# Reading a nanobody interface on ribosomal protein L29

The target is protein L29 from Bacillaceae, a component of the large (50S) ribosomal subunit. The site considered here lies along two helical stretches that mix nonpolar and basic side chains.

Target sequence: MCKVASDLKNGLNLSEQTMDDLKARYHVLMKELKTAREAFQFERTSSVKMEMVYIIEELKNRKVKKEEQS

Starting nanobody (VHH): QVQLVQSGGGLVQAGGSLRLSCAASVRLFGLIGNGWYRQAPGKQRELVADINIFGVTKYADSGKGRFTISRDNAKNTVYLQMNRLKPEDTAVYYCHALWLENGLEEAWGQGTQVTVSS

Here is the predicted structure of the unmutated complex.
């Protein structure tokens, strides 16, 4: 992962956020994605998608860890 | 109570094609993605393909180049197009959905048998 993408991920501190916080952020990002695409803000669209992917990865990692501990 | 209803399996000769369908009983507002898994007798369930809400797909090596996952959001339906089928593709195929509701929620379809004869 390149330095810029790693810096974004680290700045989000996703592993420290509650499930409710991640859910709320995900839905906000879904709305931001729609707005950015309609405004042809391609760099904004790419950034929003990247953050949503990181949230999805964090949620999947939590599911795997939960299954390994049970 | 989300139910995933599968259709489209059956018996086909090697080299043939099948299209599997999986419809959700309700719209999943916090949808994250869908997947197809398969399980042959005596083997572990394995991922075949998945697709996220952006349309980005991933495929297991066993079906890469032959299988295509797609989603019709208006119909709440995910598809698996399987081409050039081989006897080793014989398995029960399960669709999967992952979404955010009270937490990370998942559901599985009932399974559909795919049998590929030589």
């Amino acid at each position: 992962m390149c330095k810029v993408a790693s810096d974004l991920k680290n700045g989000l501190n996703l592993s420290e956020q509650t499930m409710d916080d991640l859910k709320a952020r995900y839905h906000v990002l879904m709305k931001e994605l729609k707005t950015a695409r309609e405004a042809f803000q391609f760099e904004r669209t790419s950034s929003v998608k990247m953050e949503m992917v990181y949230i999805i990865e964090e949620l999947k990692n939590r599911k795997v860890k939960k299954e390994e501990q049970s | 109570q989300v139910q995933l209803v599968q259709s489209g399996g059956g018996l086909v000769q090697a080299g043939g094609s099948l299209r599997l369908s999986c419809a959700a009983s309700v719209r999943l507002f916090g949808l994250i993605g869908n997947g197809w898994y398969r399980q042959a007798p005596g083997k572990q369930r394995e991922l075949v393909a998945d697709i996220n809400i952006f349309g980005v797909t991933k495929y297991a090596d066993s079906g890469k180049g032959r299988f295509t996952i797609s989603r019709d959001n208006a119909k709440n339906t995910v598809y698996l197009q399987m081409n050039r089928l081989k006897p080793e593709d014989t398995a029960v195929y399960y669709c999967h959905a992952l979404w955010l509701e009270n937490g990370l929620e998942e559901a599985w379809g009932q399974g559909t048998q795919v049998t590929v004869s030589s």

All structures and binding effects here are computed rather than measured. Residues are numbered sequentially along each chain, not by an antibody scheme. Every change is in the binder, and each variant is compared with the baseline, the best design so far.

## Across the three CDR loops

The starting nanobody cannot be placed reliably on the target, so its residues have no known contacts. Is G30R/F54Y, in CDR1 and CDR2, a stronger binder than this baseline?

Prediction: No, weaker. The binding mode stays uncertain, so contacts offer no explanation.

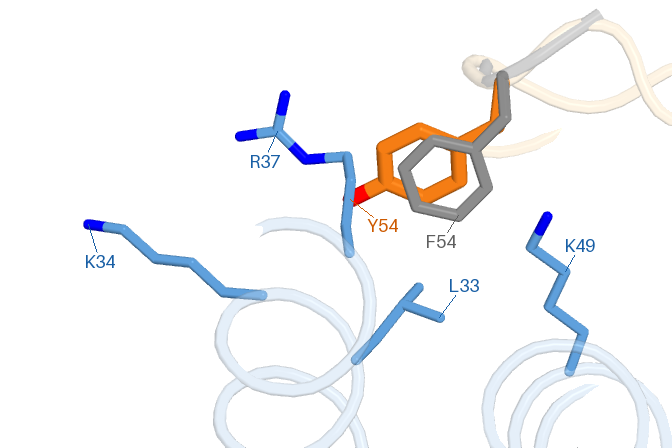
F54Y near target Leu33, Lys34, Arg37 and Lys49, with the old binder laid onto the new pose (old side chain gray, new orange, target residues blue). Here and below, any dashes link polar atoms that lie close in one sampled model; the text counts only contacts that most of the models share.

Does N52D/L104A, which adds an acid to CDR2 and trims a CDR3 leucine, leave binding better or worse?

Prediction: Worse. This variant also finds no settled position, and neither change can be singled out.

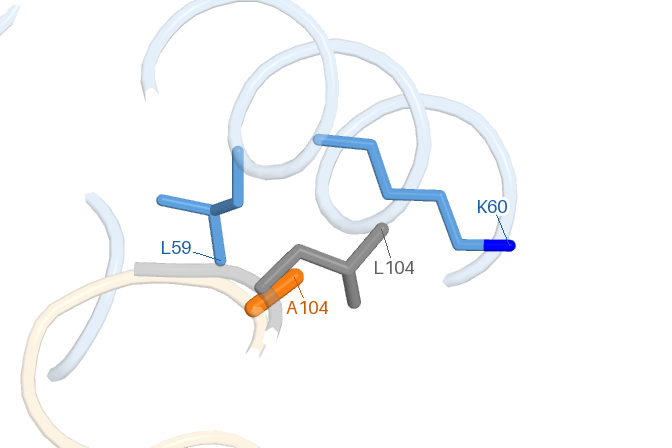
L104A near target Leu59 and Lys60, with the old binder laid onto the new pose.

How does F54L/L100T, which shrinks two nonpolar side chains, alter the interaction?

Prediction: It is diminished. Losing nonpolar surface may matter, but there is no dependable structure to check.

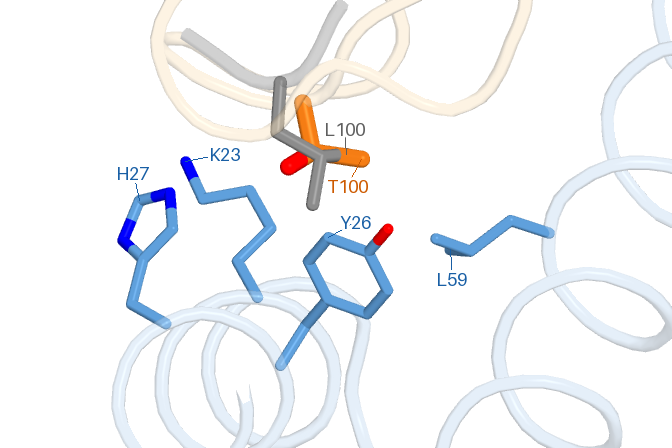
L100T with target Lys23, Tyr26, His27 and Leu59.

What is the verdict on F54K/L104F, which replaces a ring in CDR2 with a charge and adds a ring to CDR3?

Prediction: Detrimental. The placement remains unresolved, as does the cause.

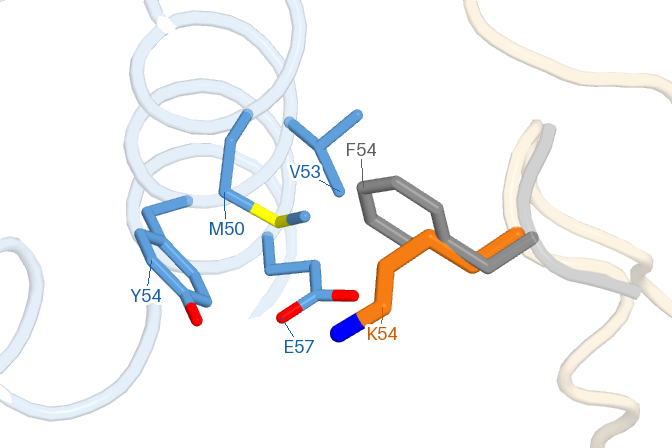
F54K near target Met50, Val53, Tyr54 and Glu57, with the old binder laid onto the new pose.

Is L104W/E106W, with two large rings in CDR3, a poorer binder than the baseline?

Prediction: No, about equivalent. Trp104 lies against target Lys23, Tyr26, His27, Ile56 and Leu59 and hydrogen-bonds to His27, while Trp106 meets target Leu59, Lys60 and Lys63. These contacts bring no clear computed gain, so the starting design remains the baseline.

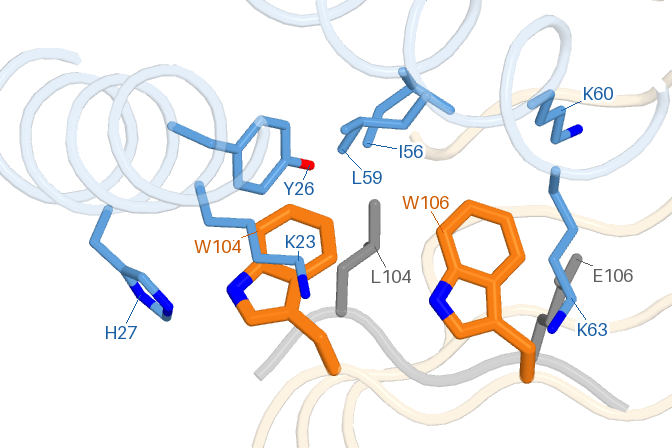
L104W/E106W near target Lys23, Tyr26, His27, Leu59 and Lys63, with the old binder laid onto the new pose.

Is F54Y/L98Y, placing tyrosines in CDR2 and CDR3, a stronger binder?

Prediction: No, weaker. No trustworthy arrangement emerges to show why.

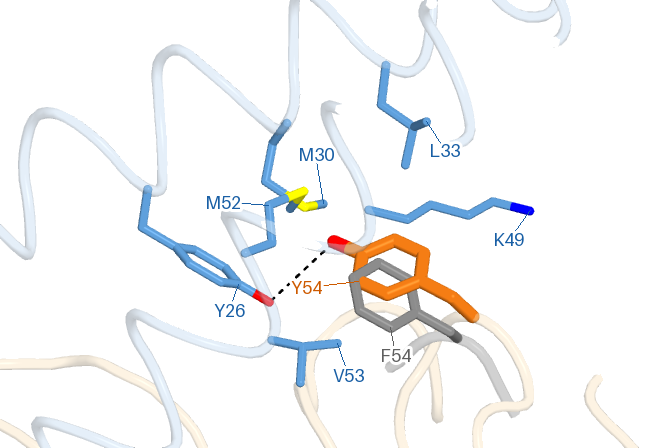
F54Y with target Tyr26, Met30, Leu33, Lys49, Met52 and Val53.

Does G33S/E106D, which adds a small side chain to CDR1 and shortens a CDR3 acid, leave binding better or worse?

Prediction: Better, and both changes enter the baseline. The nanobody now takes a defined position. Ser33 has no consistent target contact and Asp106 only brushes target Lys63, so the benefit may come indirectly, through loop shape.

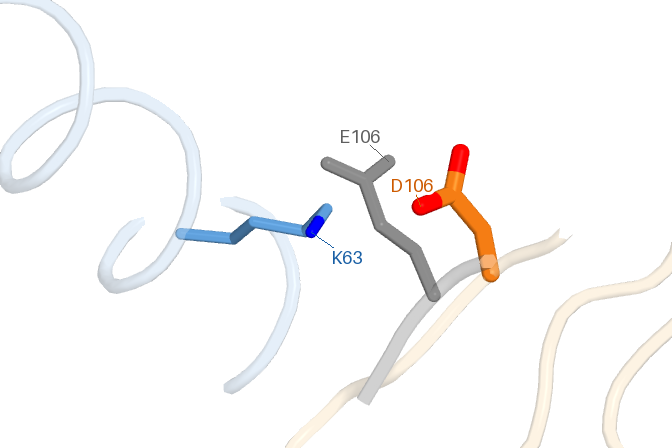
E106D with target Lys63.

## CDR3 and the neighbouring loops

In the new baseline, Glu101 makes a backbone hydrogen bond with target Lys23, and Leu104 rests on target Leu59 and Lys60. How does E101Y/L104N alter the interaction?

Prediction: It is essentially unaltered, and the baseline stays. Tyr101 loses the bond, but Asn104 meets target Lys23 and forms a backbone hydrogen bond with target Lys63. Binder Ile32 gains target Tyr26, and binder Trp108 gains target Val64 and Glu67, perhaps offsetting the losses.

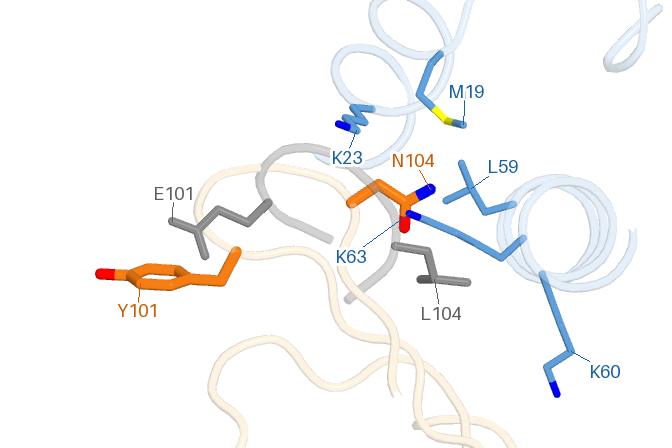
L104N/E101Y with target Met19, Lys23, Leu59, Lys60 and Lys63.

Binder Ile32 sits against target Ile56, and Asp106 grazes target Lys63. What is the verdict on I32F/D106G?

Prediction: Strongly detrimental. The defined binding mode disappears. A ring may crowd the helix, or glycine may loosen CDR3.

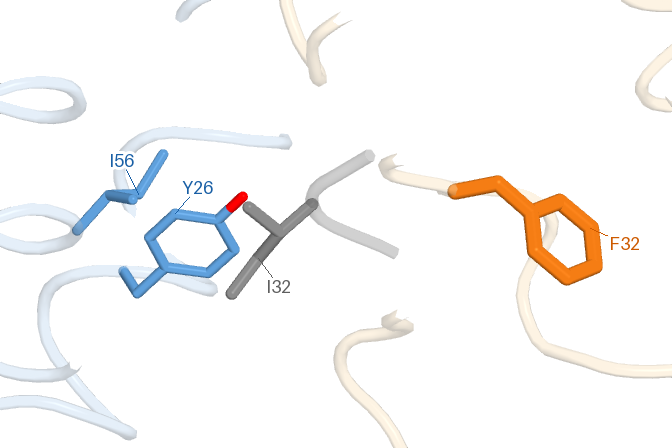
I32F near target Tyr26 and Ile56, with the variant laid onto the earlier design's pose.

Binder Phe54 nestles among target Leu33, Lys49, Met52 and Val53, with a backbone hydrogen bond to target Arg37. Gly103 lightly touches target Met19. Is F54K/G103D a poorer binder?

Prediction: Yes, far poorer, with no reliable placement. Lysine probably suits this greasy patch with basic edges badly, though losing Gly103 could also contribute.

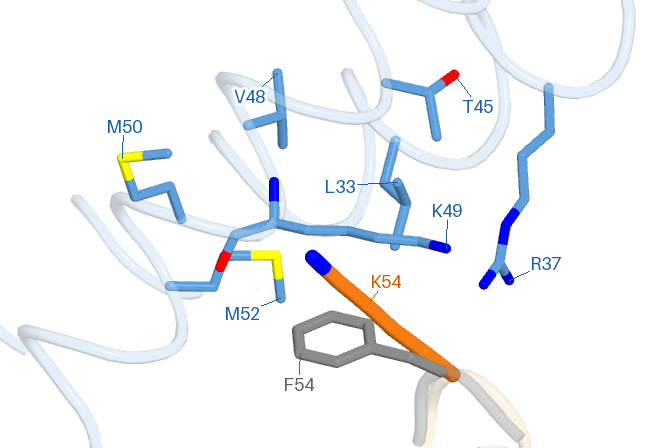
F54K near target Leu33, Arg37, Lys49 and Met52, with the variant laid onto the earlier design's pose.

Is I32F/E101S, which changes the binder's contacts with target Ile56 and Lys23 respectively, a stronger binder?

Prediction: No, weaker. Phe32 reaches target Tyr26 as well as Ile56, while Ser101 loses the hydrogen bond. E101Y/L104N sheds that bond at no net cost, so suspicion falls on the ring's fit, without proof.

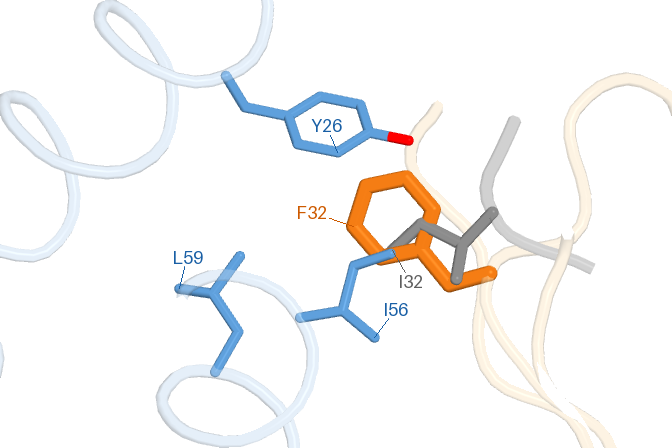
I32F with target Tyr26, Ile56 and Leu59.

Binder Gly30 skims target Tyr26, His27 and Met30, and Glu101 bonds to target Lys23. Does G30D/E101R leave binding better or worse?

Prediction: Worse. Asp30 makes no lasting contact, and Arg101 only grazes target Lys23. A positive charge beside that lysine may be unwelcome, or CDR1 may need glycine's flexibility.

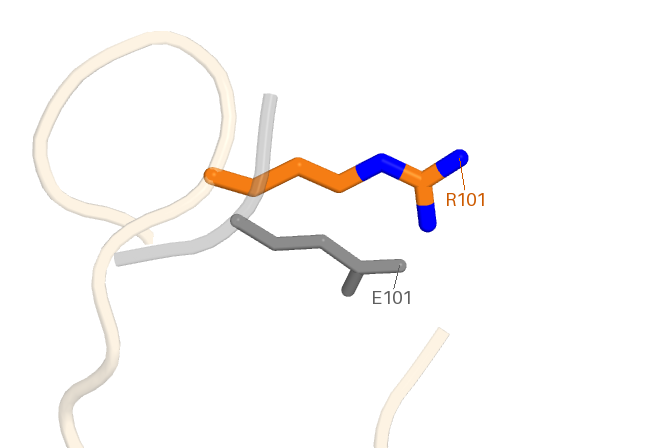
E101R, with no target residue close enough to draw.

Binder Leu98 just reaches target Lys60, while Leu100 presses against target Lys23, Tyr26 and Leu59. How does L98D/L100M alter the interaction?

Prediction: It is greatly diminished, and the complex becomes uncertain. Aspartate may be costly to bury, and flexible methionine may fill the space less snugly than leucine.

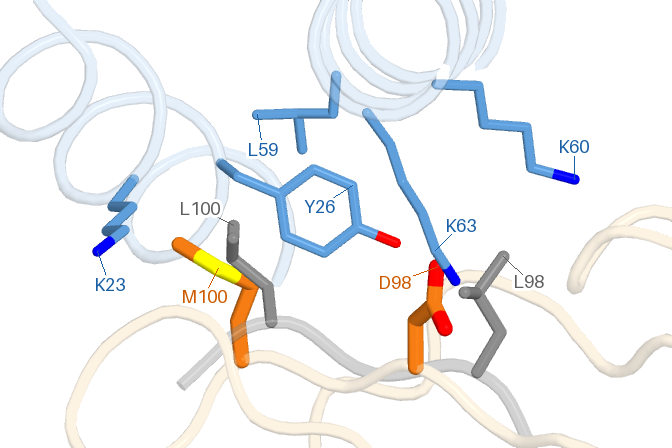
L100M/L98D with target Lys23, Tyr26, Leu59, Lys60 and Lys63.

What is the verdict on E101Q/L104Q, again changing the residues that meet target Lys23 and target Leu59 and Lys60?

Prediction: Neutral, so the baseline stays. Neither glutamine holds a target contact. Binder Glu105 gains a salt bridge with target Lys23 and binder Ile32 reaches target Tyr26, although binder Lys58 nears the like charge of target Lys60. Neighbours seem able to compensate.

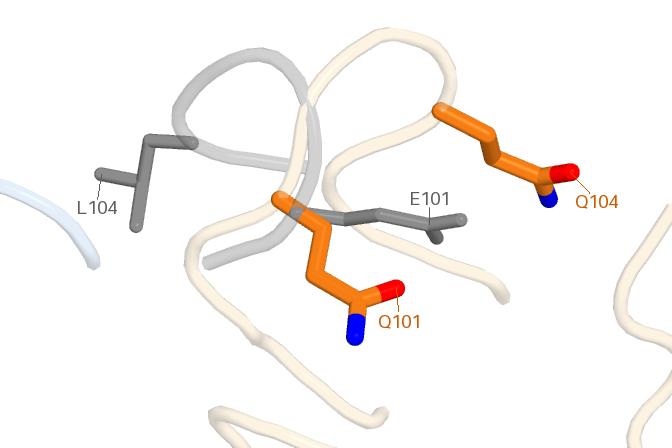
L104Q/E101Q, with the old binder laid onto the new pose and no target residue close enough to draw.

Binder Asn52 has no regular target contact, and Leu100 lies on target Lys23, Tyr26 and Leu59. Is N52P/L100I a poorer binder?

Prediction: No, a far better one, and it becomes the baseline. Ile100 keeps those partners and adds a backbone hydrogen bond with target His27, while Pro52 brushes target Ile56. Binder Phe29 gains target His27 and Met30, and Ile32 gains target Tyr26, though Phe54 leaves target Val53. Proline and a beta-branched side chain both restrict the backbone and may help seat the loops, but their shares cannot be separated.

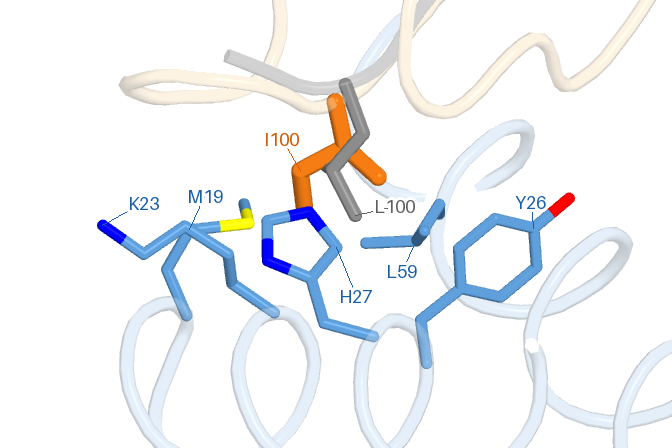
L100I with target Met19, Lys23, Tyr26, His27 and Leu59.

## The CDR1 and CDR2 side

Binder Phe29 now covers target His27 and Met30, while Val56 makes no sustained contact. Is F29E/V56I a stronger binder?

Prediction: No, much weaker. Glu29 only skims target Met30, and Ile56 of the binder stays uninvolved. Binder Ile100 loses its bond to target His27, and Leu104 leaves target Met19. The ring probably supplies packing that an acid cannot.

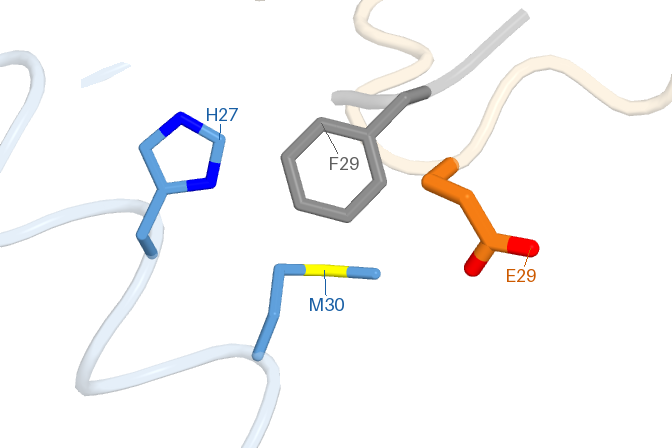
F29E with target His27 and Met30.

Binder Asp50 forms a salt bridge with target Lys60, and Gly103 lightly touches target Lys23. Does D50F/G103D leave binding better or worse?

Prediction: Much worse, with no dependable binding mode. Phenylalanine cannot make the salt bridge. G103D also appears in an earlier steep decline, so the loop may need glycine there.

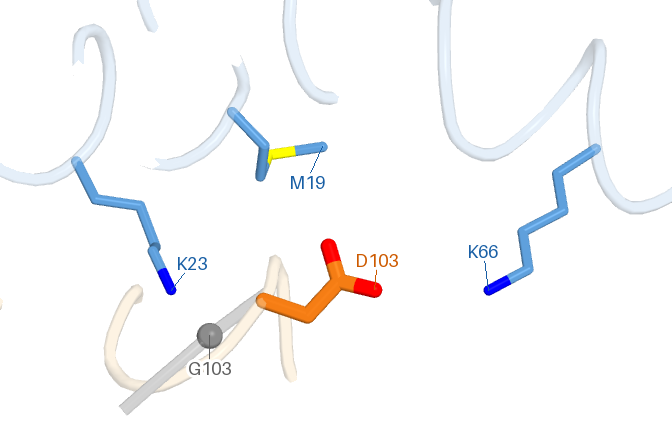
G103D with target Met19, Lys23 and Lys66.

Binder Leu31 makes a backbone hydrogen bond with target Tyr26, and Gly55 grazes target Val53. How does L31W/G55L alter the interaction?

Prediction: It is greatly diminished. Trp31 keeps the bond, Leu55 holds no contact, and the nanobody shifts. Binder Phe54 gains target Val53, Leu104 gains target Lys60, and Glu101 forms a salt bridge with target Lys23. However, binder Phe29 leaves target Met30, and Ile32 leaves target Leu59 and Lys60. Added bulk may dislodge CDR1.

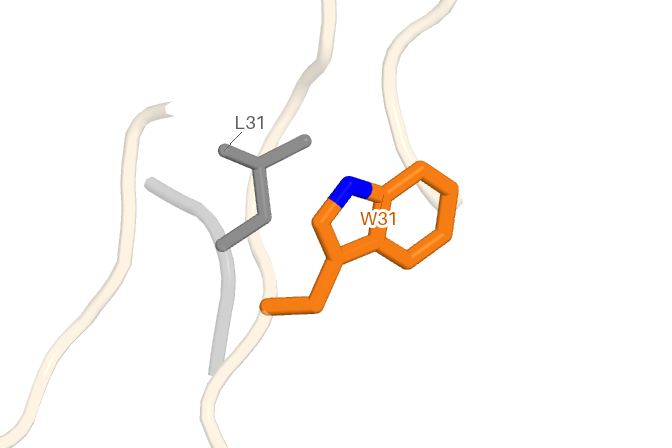
L31W, with no target residue close enough to draw.

## What L29 wants from a binder

The best design carries G33S/N52P/L100I/E106D. It is predicted to bind far better than the start, with a confidently modelled interface.

Final sequence: QVQLVQSGGGLVQAGGSLRLSCAASVRLFGLISNGWYRQAPGKQRELVADIPIFGVTKYADSGKGRFTISRDNAKNTVYLQMNRLKPEDTAVYYCHALWIENGLEDAWGQGTQVTVSS

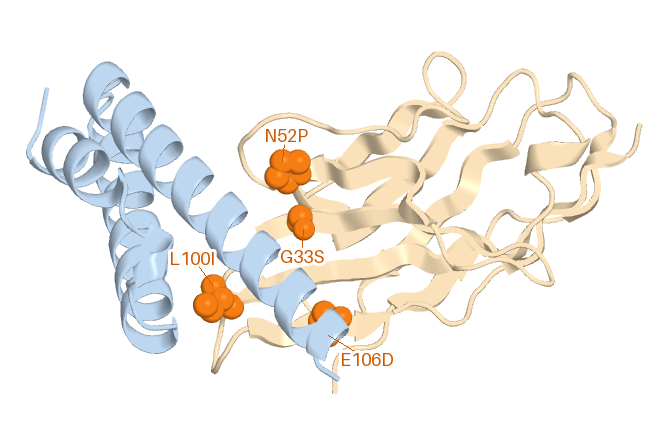
The final complex, with the target pale blue, the binder pale orange and side chains that differ from the start as orange spheres.

The predictions favor nonpolar packing across both helices. Binder Ile32 and Ile100 supply branched side chains around target Tyr26 and Leu59, supported by backbone hydrogen bonds from binder Leu31 to target Tyr26 and from Ile100 to target His27. Aromatic rings suit binder position 29, over target His27 and Met30, and position 54, among target Leu33, Lys49 and Met52.

Acids suit the target's lysines: binder Asp50 pairs with Lys60 and Asp106 with Lys63, although Asp106 also lies near target Glu67. Binder Leu98 and Leu104 add packing on target Lys63, but positions 101 and 104 tolerate some polar or aromatic replacements. Ser33 and Pro52 may help through loop shape.

The predictions disfavor charges in place of Phe29, Phe54 or Leu98, rings at binder positions 32 and 50, extra bulk at 31, and replacing the glycines at 30, 55 and 103. Because every variant carries two changes, each of these position-level preferences remains an inference.